Nanobody Mutations Against a Clostridial BRCT Domain

The site on the BRCT domain-containing protein of Clostridium thailandense posed a problem of mixed chemistry. Across a short strand and its neighboring helices and loops, acidic side chains lay among leucines and isoleucines. A binder had to cover nonpolar surface while accommodating charged and polar groups, which are costly to strip of water.

Target sequence: MRDGSKIKRNYEVDKEKREEDKARLELAKENIIENILENKSIVFTGDTLKSRVEMSELAIKYGGIVKSSVSKKTDILVVGENPGGKLSKAQELGIEILSEDEFLKLINRS

Starting nanobody (VHH) sequence: QVQLVESGGGLVQAGDSLTLSCAASGRTSSSPAMGWFRQHPGKEREFVASILWIAGITYYADSVKGRFTISRDDVKNMVYLQMNSLKPEDTAVYYCAAGIIIGGSFRESDVDYWGQGTQVTVSS

Computed backbone of the complex, before any changes:
Amino acid sequence: MRDGSKIKRNYEVDKEKREEDKARLELAKENIIENILENKSIVFTGDTLKSRVEMSELAIKYGGIVKSSVSKKTDILVVGENPGGKLSKAQELGIEILSEDEFLKLINRS
Amino acid sequence: QVQLVESGGGLVQAGDSLTLSCAASGRTSSSPAMGWFRQHPGKEREFVASILWIAGITYYADSVKGRFTISRDDVKNMVYLQMNSLKPEDTAVYYCAAGIIIGGSFRESDVDYWGQGTQVTVSS
């Protein structure tokens, strides 16, 4: 029989992490470093070396708008390892596709 | 669909410069990468240069690095290939290409649309 207190404890830790991530991304919106991405709509897919919250924070700090789904309004899809159906959707719609390294080069300008 | 029209080809001497242009028409947002391939007589097309439209990231074949520059004008919907220090080995039909690249160089299998080609001849 599983210990219900362990299950409840893990749920509360996961919820707290999600709230911290949300707060981190909201703070990034108030701390734009440079508007390189010019409000372009960015979607991430697959496993990247940087975490999803780190990648999203970078996009926001450099003037991007992060979305969770690919649509005709998406400007850039950033692809990590083992991408799912978002990659196929982006290809169908003609969305510009960048690797993680290409995205980091774009925002670093160096 | 997308229609690609090349111009600017011609006969030049070794050491000369030449600019190729590619006009894209009928485009919406279906082909975010554009580039140039070339085909020597009796050979398969080979990659020359590419550019990602939004990011502006460029890639070049080793044989042209330092001599050729790809650029775009998003207002006129044009892609350019500036070719400097031309060699007889650069003699080929140059094709404008549009398609989708997932990291790295533009492969022929990535191309969705081809232009008709423009001849560049470099005499020694």

Every structure and binding outcome below came from a predictive model, and none was measured. Residues are numbered sequentially along each chain, not by an antibody scheme.

In the starting model, the backbone of binder residues 53 to 55, in CDR2, hydrogen-bonded to target Glu96. Binder Ile57 and Tyr59 met target Glu102, Pro32 of CDR1 lay against target residues 94 to 96, and CDR3 reached target Leu87, Gln91 and Ile97. Each trial was built on, and compared with, the best design so far, called the incumbent.

Trial 1. Binder tyrosine 59, which hydrogen-bonded to target Glu102, was mutated to lysine. Predicted binding was far weaker. The model could not place the variant reliably, so no salt bridge could be established. A positive charge at this position was evidently not enough to replace the tyrosine in this design.

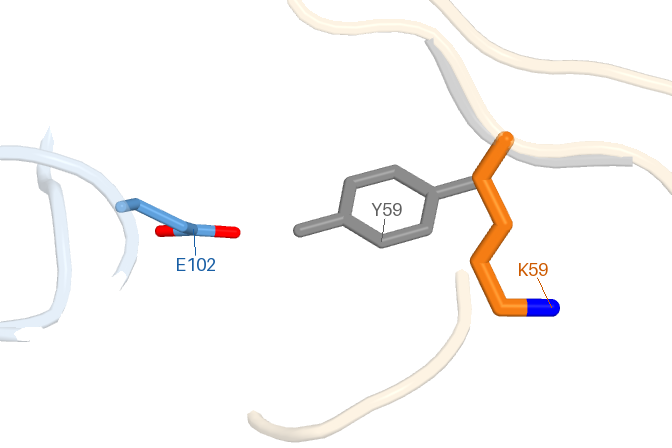
Tyrosine 59 to lysine near target Glu102, laid onto the earlier pose, with the old side chain gray, the new one orange and target residues blue. These views use one predicted model apiece and draw its polar contacts as dashes; a bond that most other predictions lack is treated as absent in the text.

Trial 2. Binder isoleucine 57, which rested against target Glu102, became histidine. The variant ranked far lower and had no dependable binding geometry. A flat, polar ring may have fitted poorly where a branched aliphatic side chain had sat.

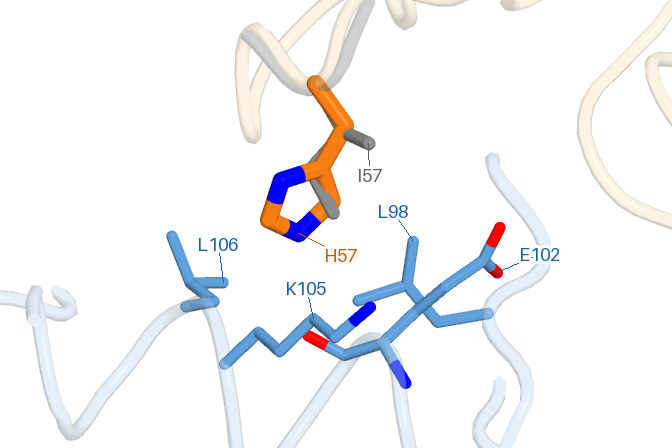
Isoleucine 57 to histidine, laid onto the earlier pose, with target Leu98, Glu102, Lys105 and Leu106.

Trial 3. Binder tyrosine 59 to leucine removed the hydroxyl available to target Glu102. This was computed to be highly unfavorable, and the docking was again uncertain. One possible reading was that the starting design depended on its only side-chain hydrogen bond to that glutamate.

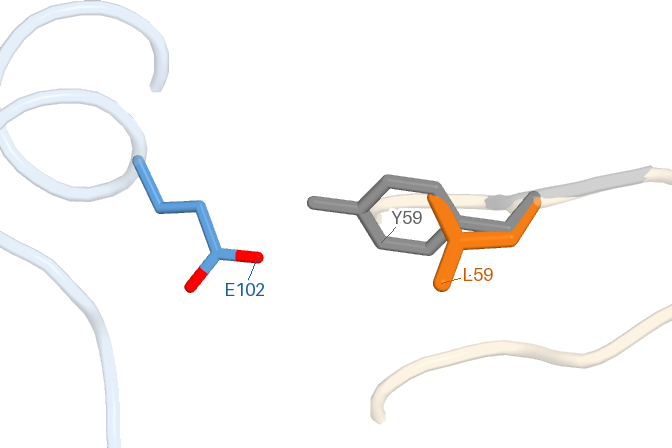
Tyrosine 59 to leucine, laid onto the earlier pose, beside target Glu102.

Trial 4. Binder leucine 52, in CDR2, only grazed target Glu96, Ile97, Leu98 and Glu102, and was mutated to lysine. The variant outperformed the incumbent in silico by a wide margin and replaced it. Lys52 formed a salt bridge with target Glu102 and a hydrogen bond to the backbone of target Ile97, although binder Ile102 lost its packing against Ile97. The long side chain probably delivered its amine to two acceptors that leucine could not satisfy.

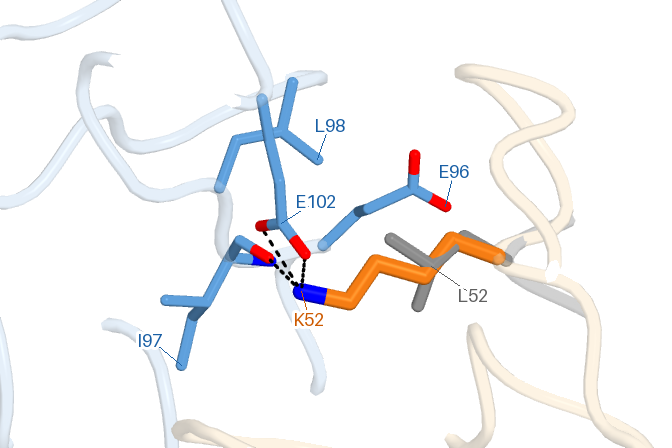
Leucine 52 to lysine, with target Glu96, Ile97, Leu98 and Glu102.

Trial 5. Binder serine 29, in CDR1, lightly brushed target Leu93, Gly94 and Ile95, and was changed to asparagine. The ranking was essentially unchanged, and the incumbent stayed. Asn29 only skimmed target Gly94, suggesting a position too peripheral to matter much.

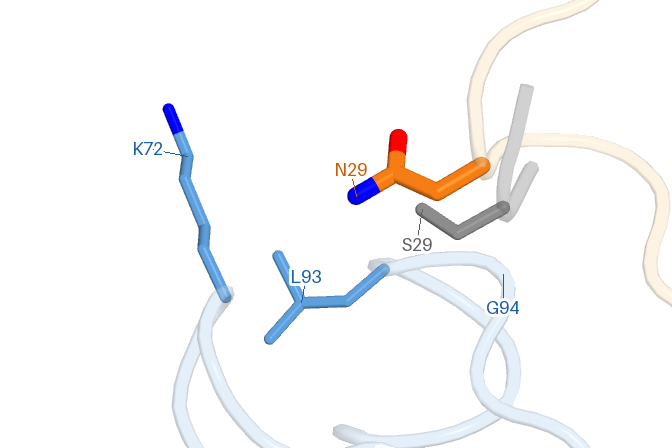
Serine 29 to asparagine, with target Lys72, Leu93 and Gly94.

Trial 6. Binder tyrosine 59 to tryptophan was combined with isoleucine 101 to valine, in CDR3. The tyrosine had hydrogen-bonded to target Glu102, and the isoleucine had grazed target Ile97. The pair was expected to hurt binding. Trp59 kept the hydrogen bond and also packed against Glu102, while Val101 remained marginal. Binder Ile57 gained target Leu106, and binder Ile102 traded target Gln91 for Ile97. These contacts did not explain the decline, and neither mutation could be singled out.

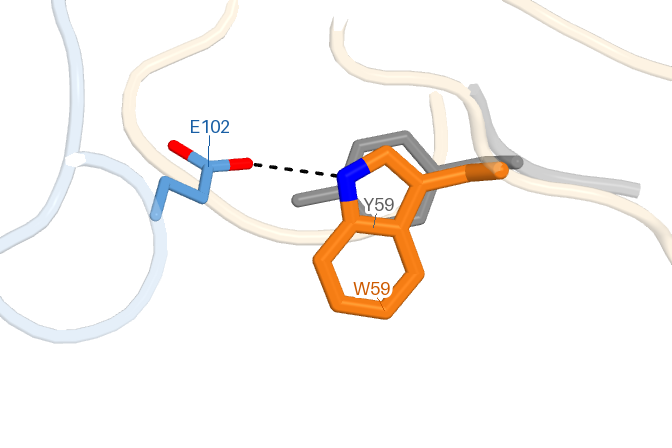
Tyrosine 59 to tryptophan, beside target Glu102.

Trial 7. Binder lysine 52 became threonine, and isoleucine 101 became leucine. The lysine had engaged target Glu102 and the Ile97 backbone, whereas the isoleucine had little contact with Ile97. The variant ranked far lower, with no trustworthy pose. Losing the lysine's charge and reach was the likelier cause, though the two changes were not separated.

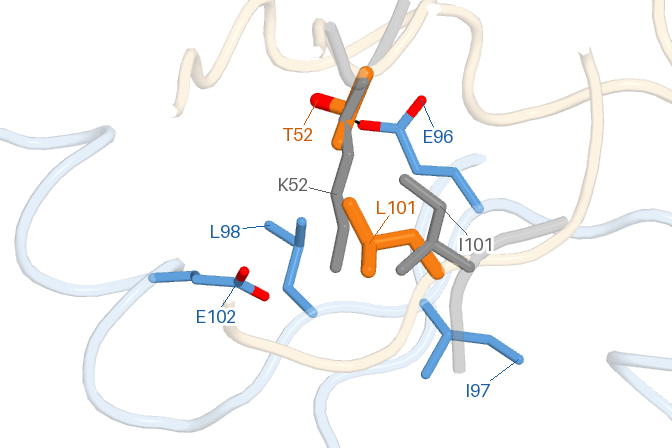
Lysine 52 to threonine and isoleucine 101 to leucine, with target Glu96, Ile97, Leu98 and Glu102.

Trial 8. Binder alanine 55 was mutated to glycine. Its backbone had bonded to target Glu96, and it had packed against target Leu98 and Leu106. Predicted binding fell sharply, and the model settled on no clear arrangement. Removing the methyl group probably both uncovered the leucines and loosened the loop.

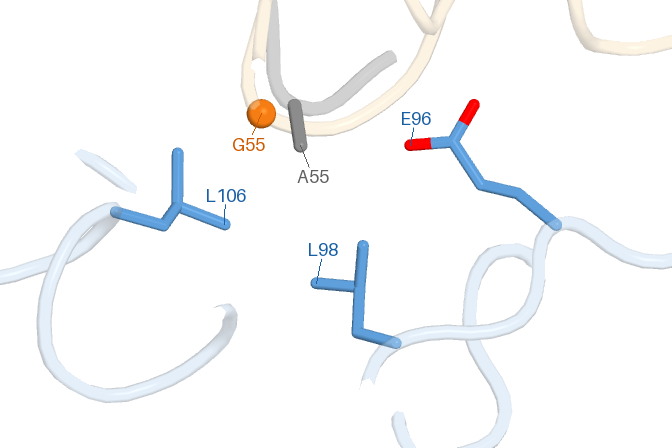
Alanine 55 to glycine, laid onto the earlier pose, with target Glu96, Leu98 and Leu106.

Trial 9. Binder lysine 52, the partner of target Glu102 and the Ile97 backbone, was changed to asparagine. The variant badly underperformed in silico and could not be docked with confidence. A short, neutral amide apparently could not stand in for a long cation.

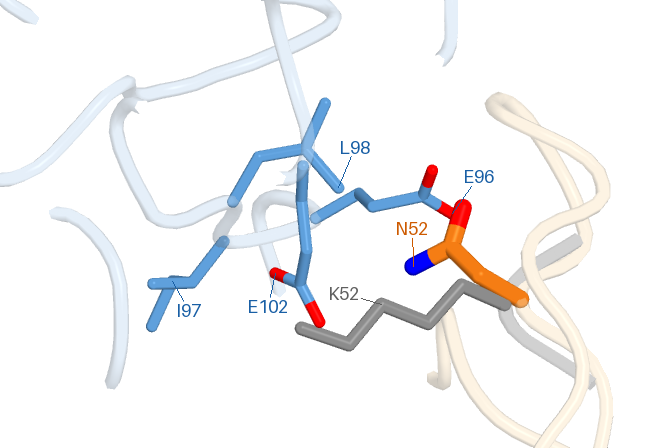
Lysine 52 to asparagine, laid onto the earlier pose, with target Glu96, Ile97, Leu98 and Glu102.

Trial 10. Binder serine 29, at the fringe of target residues 93 to 95, became threonine. The predicted effect was neutral, so serine was retained. Thr29 made no lasting contact, again suggesting that this position contributed little.

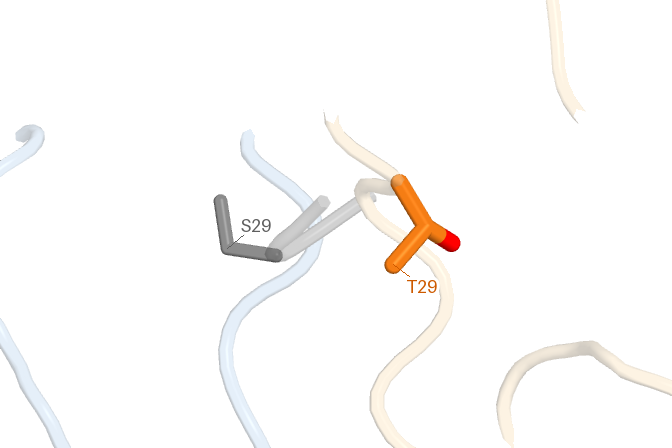
Serine 29 to threonine, with the old binder laid onto the new pose and no target residue near enough to draw.

Trial 11. Binder lysine 52 to asparagine was paired with isoleucine 54 to lysine. Lys52 had held target Glu102 and the Ile97 backbone. Ile54 had packed against target Lys40, Asp75, Ile76 and Glu96, with a backbone hydrogen bond to the last. The combination was computed to be strongly unfavorable. The nanobody adopted a different pose, in which Asn52 hydrogen-bonded to both of the lysine's former partners and Lys54 merely lay against Glu96. Neutral hydrogen bonds seemingly did not make up for the lost salt bridge and packing.

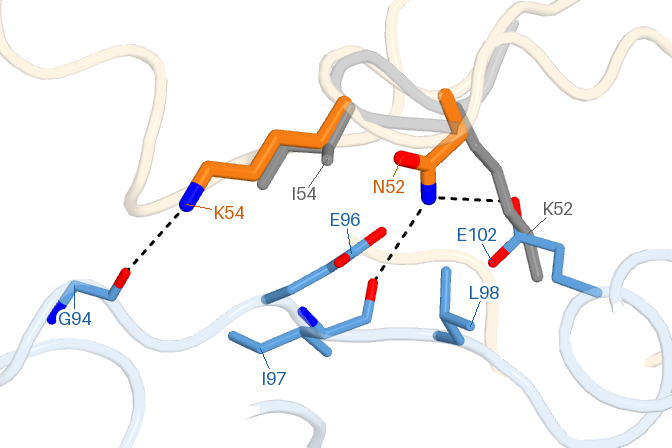
Lysine 52 to asparagine and isoleucine 54 to lysine, with the old binder laid onto the new pose near target Gly94, Glu96, Ile97, Leu98 and Glu102.

Trial 12. Binder isoleucine 54, set against target Lys40, Asp75, Ile76 and Glu96, became phenylalanine, while tyrosine 59, bonded to target Glu102, became valine. The variant ranked lower. Phe54 kept Lys40, Glu96 and the backbone bond but lost Asp75 and Ile76, and Val59 had no persistent contact. The ring may have fitted less well than isoleucine, but either mutation could have contributed.

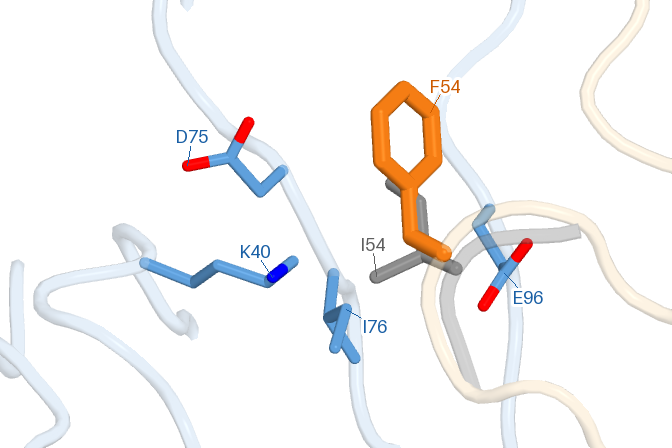
Isoleucine 54 to phenylalanine, with target Lys40, Asp75, Ile76 and Glu96.

Trial 13. Binder tryptophan 53 and glycine 103 were both mutated to leucine. The tryptophan had bonded to target Glu96 through its backbone, and the glycine, in CDR3, had no regular contact. Predicted binding was stronger, and this variant became the incumbent. Leu53 kept the backbone bond, Leu103 lightly touched target Ser99, and binder Ile54 lost contact with target Asp75. Such small changes did not readily explain the gain, which could be credited only to the pair.

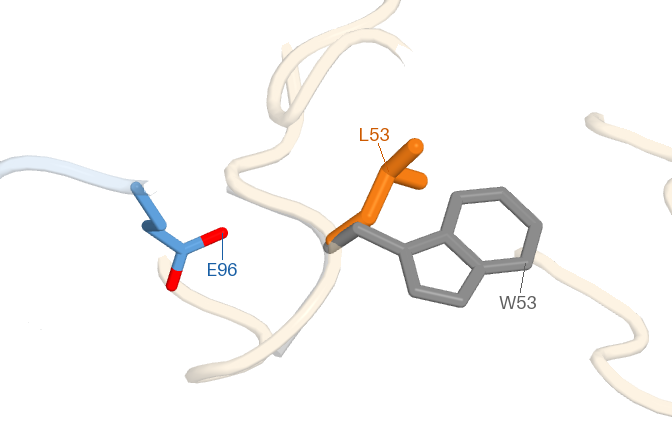
Tryptophan 53 to leucine, beside target Glu96.

Trial 14. Binder lysine 52, which by now also packed against target Glu96 while holding Glu102 and the Ile97 backbone, was changed to histidine. The mutation was expected to hurt severely. The pose shifted, and His52 hydrogen-bonded to Glu96 instead. Shorter and mostly uncharged, histidine probably could not bridge the lysine's two polar partners.

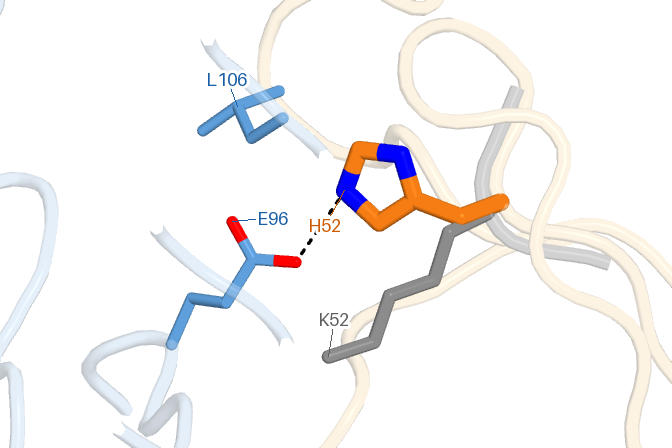
Lysine 52 to histidine, with the old binder laid onto the new pose near target Glu96 and Leu106.

Trial 15. Binder tyrosine 59, still hydrogen-bonded to target Glu102, was mutated to glycine. The variant ranked higher and took over as incumbent. Gly59 made no steady contact, but binder Ile100 gained packing against target Ile97, and binder Ile102 against target Leu87. With Lys52 serving Glu102, the tyrosine's bond may have become dispensable, and removing the ring may have let CDR3 settle. The earlier substitutions here all retained a side chain and were made in other backgrounds, so this explanation remained tentative.

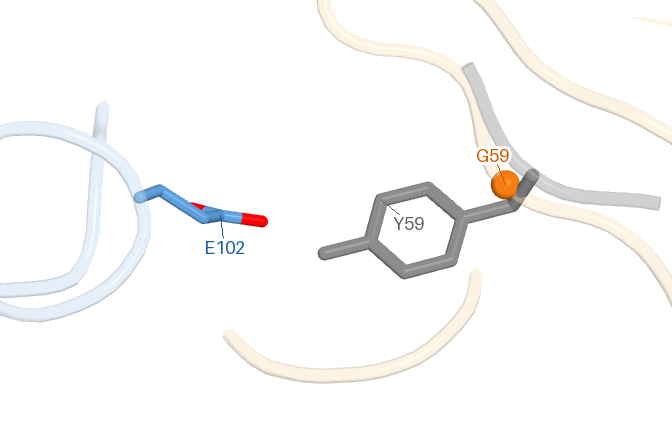
Tyrosine 59 to glycine, beside target Glu102.

Trial 16. Binder isoleucine 54, which packed against target Lys40, Ile76 and Glu96, became arginine. The variant underperformed the incumbent in silico. Arg54 formed a salt bridge with target Asp75 and kept the backbone bond to Glu96, but gave up Lys40 and Ile76. The new ion pair was probably worth less than the nonpolar fit it displaced.

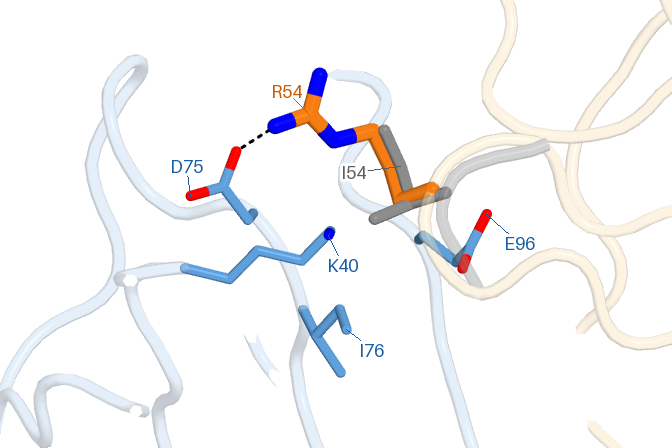
Isoleucine 54 to arginine, with target Lys40, Asp75, Ile76 and Glu96.

Trial 17. Binder isoleucine 54 to phenylalanine was combined with isoleucine 101 to valine. The former had packed against target Lys40, Ile76 and Glu96, and the latter had grazed target Ile97. Predicted binding was much weaker. Phe54 kept Lys40, Ile76 and the backbone bond but no longer packed against Glu96. Val101 stayed marginal, and binder Ile102 lost target Leu87. Both loops may have been disturbed, but the cost could not be divided between the mutations.

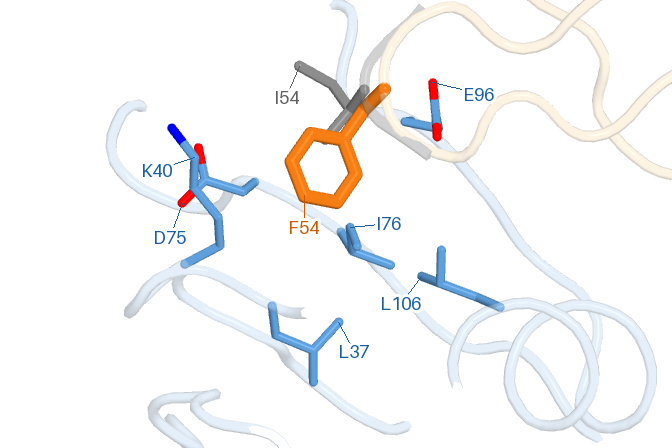
Isoleucine 54 to phenylalanine, with target Leu37, Lys40, Asp75, Ile76, Glu96 and Leu106.

The best design was the one from trial 15, carrying leucine 52 to lysine, tryptophan 53 to leucine, tyrosine 59 to glycine and glycine 103 to leucine. It ranked far higher than the start, and its interface was modelled with confidence.

Final sequence: QVQLVESGGGLVQAGDSLTLSCAASGRTSSSPAMGWFRQHPGKEREFVASIKLIAGITGYADSVKGRFTISRDDVKNMVYLQMNSLKPEDTAVYYCAAGIIILGSFRESDVDYWGQGTQVTVSS

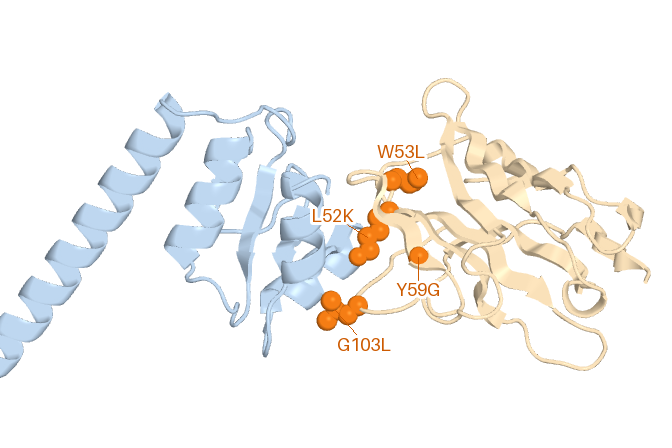
The final complex, with the target pale blue, the binder pale orange and the side chains that differ from the start as orange spheres.

The predictions favored an interface centered on CDR2. Binder position 52 called for lysine, long and charged enough to reach both target Glu102 and the Ile97 backbone. The backbone of binder residues 53 to 55 held target Glu96, flanked by aliphatic side chains: Ile54 against target Lys40 and Ile76, Ala55 against Leu98 and Leu106, and Ile57 against Glu102. Binder Pro32 covered target residues 94 to 96, while binder Ile100, Ile102 and Leu103 spread across target Leu87, Gln91, Ile97 and Ser99. Leucines at binder positions 53 and 103 were favored as a pair, and position 29 was indifferent to the changes tried.

The predictions disfavored shorter, neutral residues at binder position 52, charged or aromatic replacements at 54 (though only arginine was tested alone), glycine at 55 and histidine at 57. Position 59 seemed to depend on context: lysine and leucine fared badly in the starting design, while glycine was favored in a design that already had Lys52. Overall, the modelled site rewarded one well-placed positive charge surrounded by close aliphatic packing.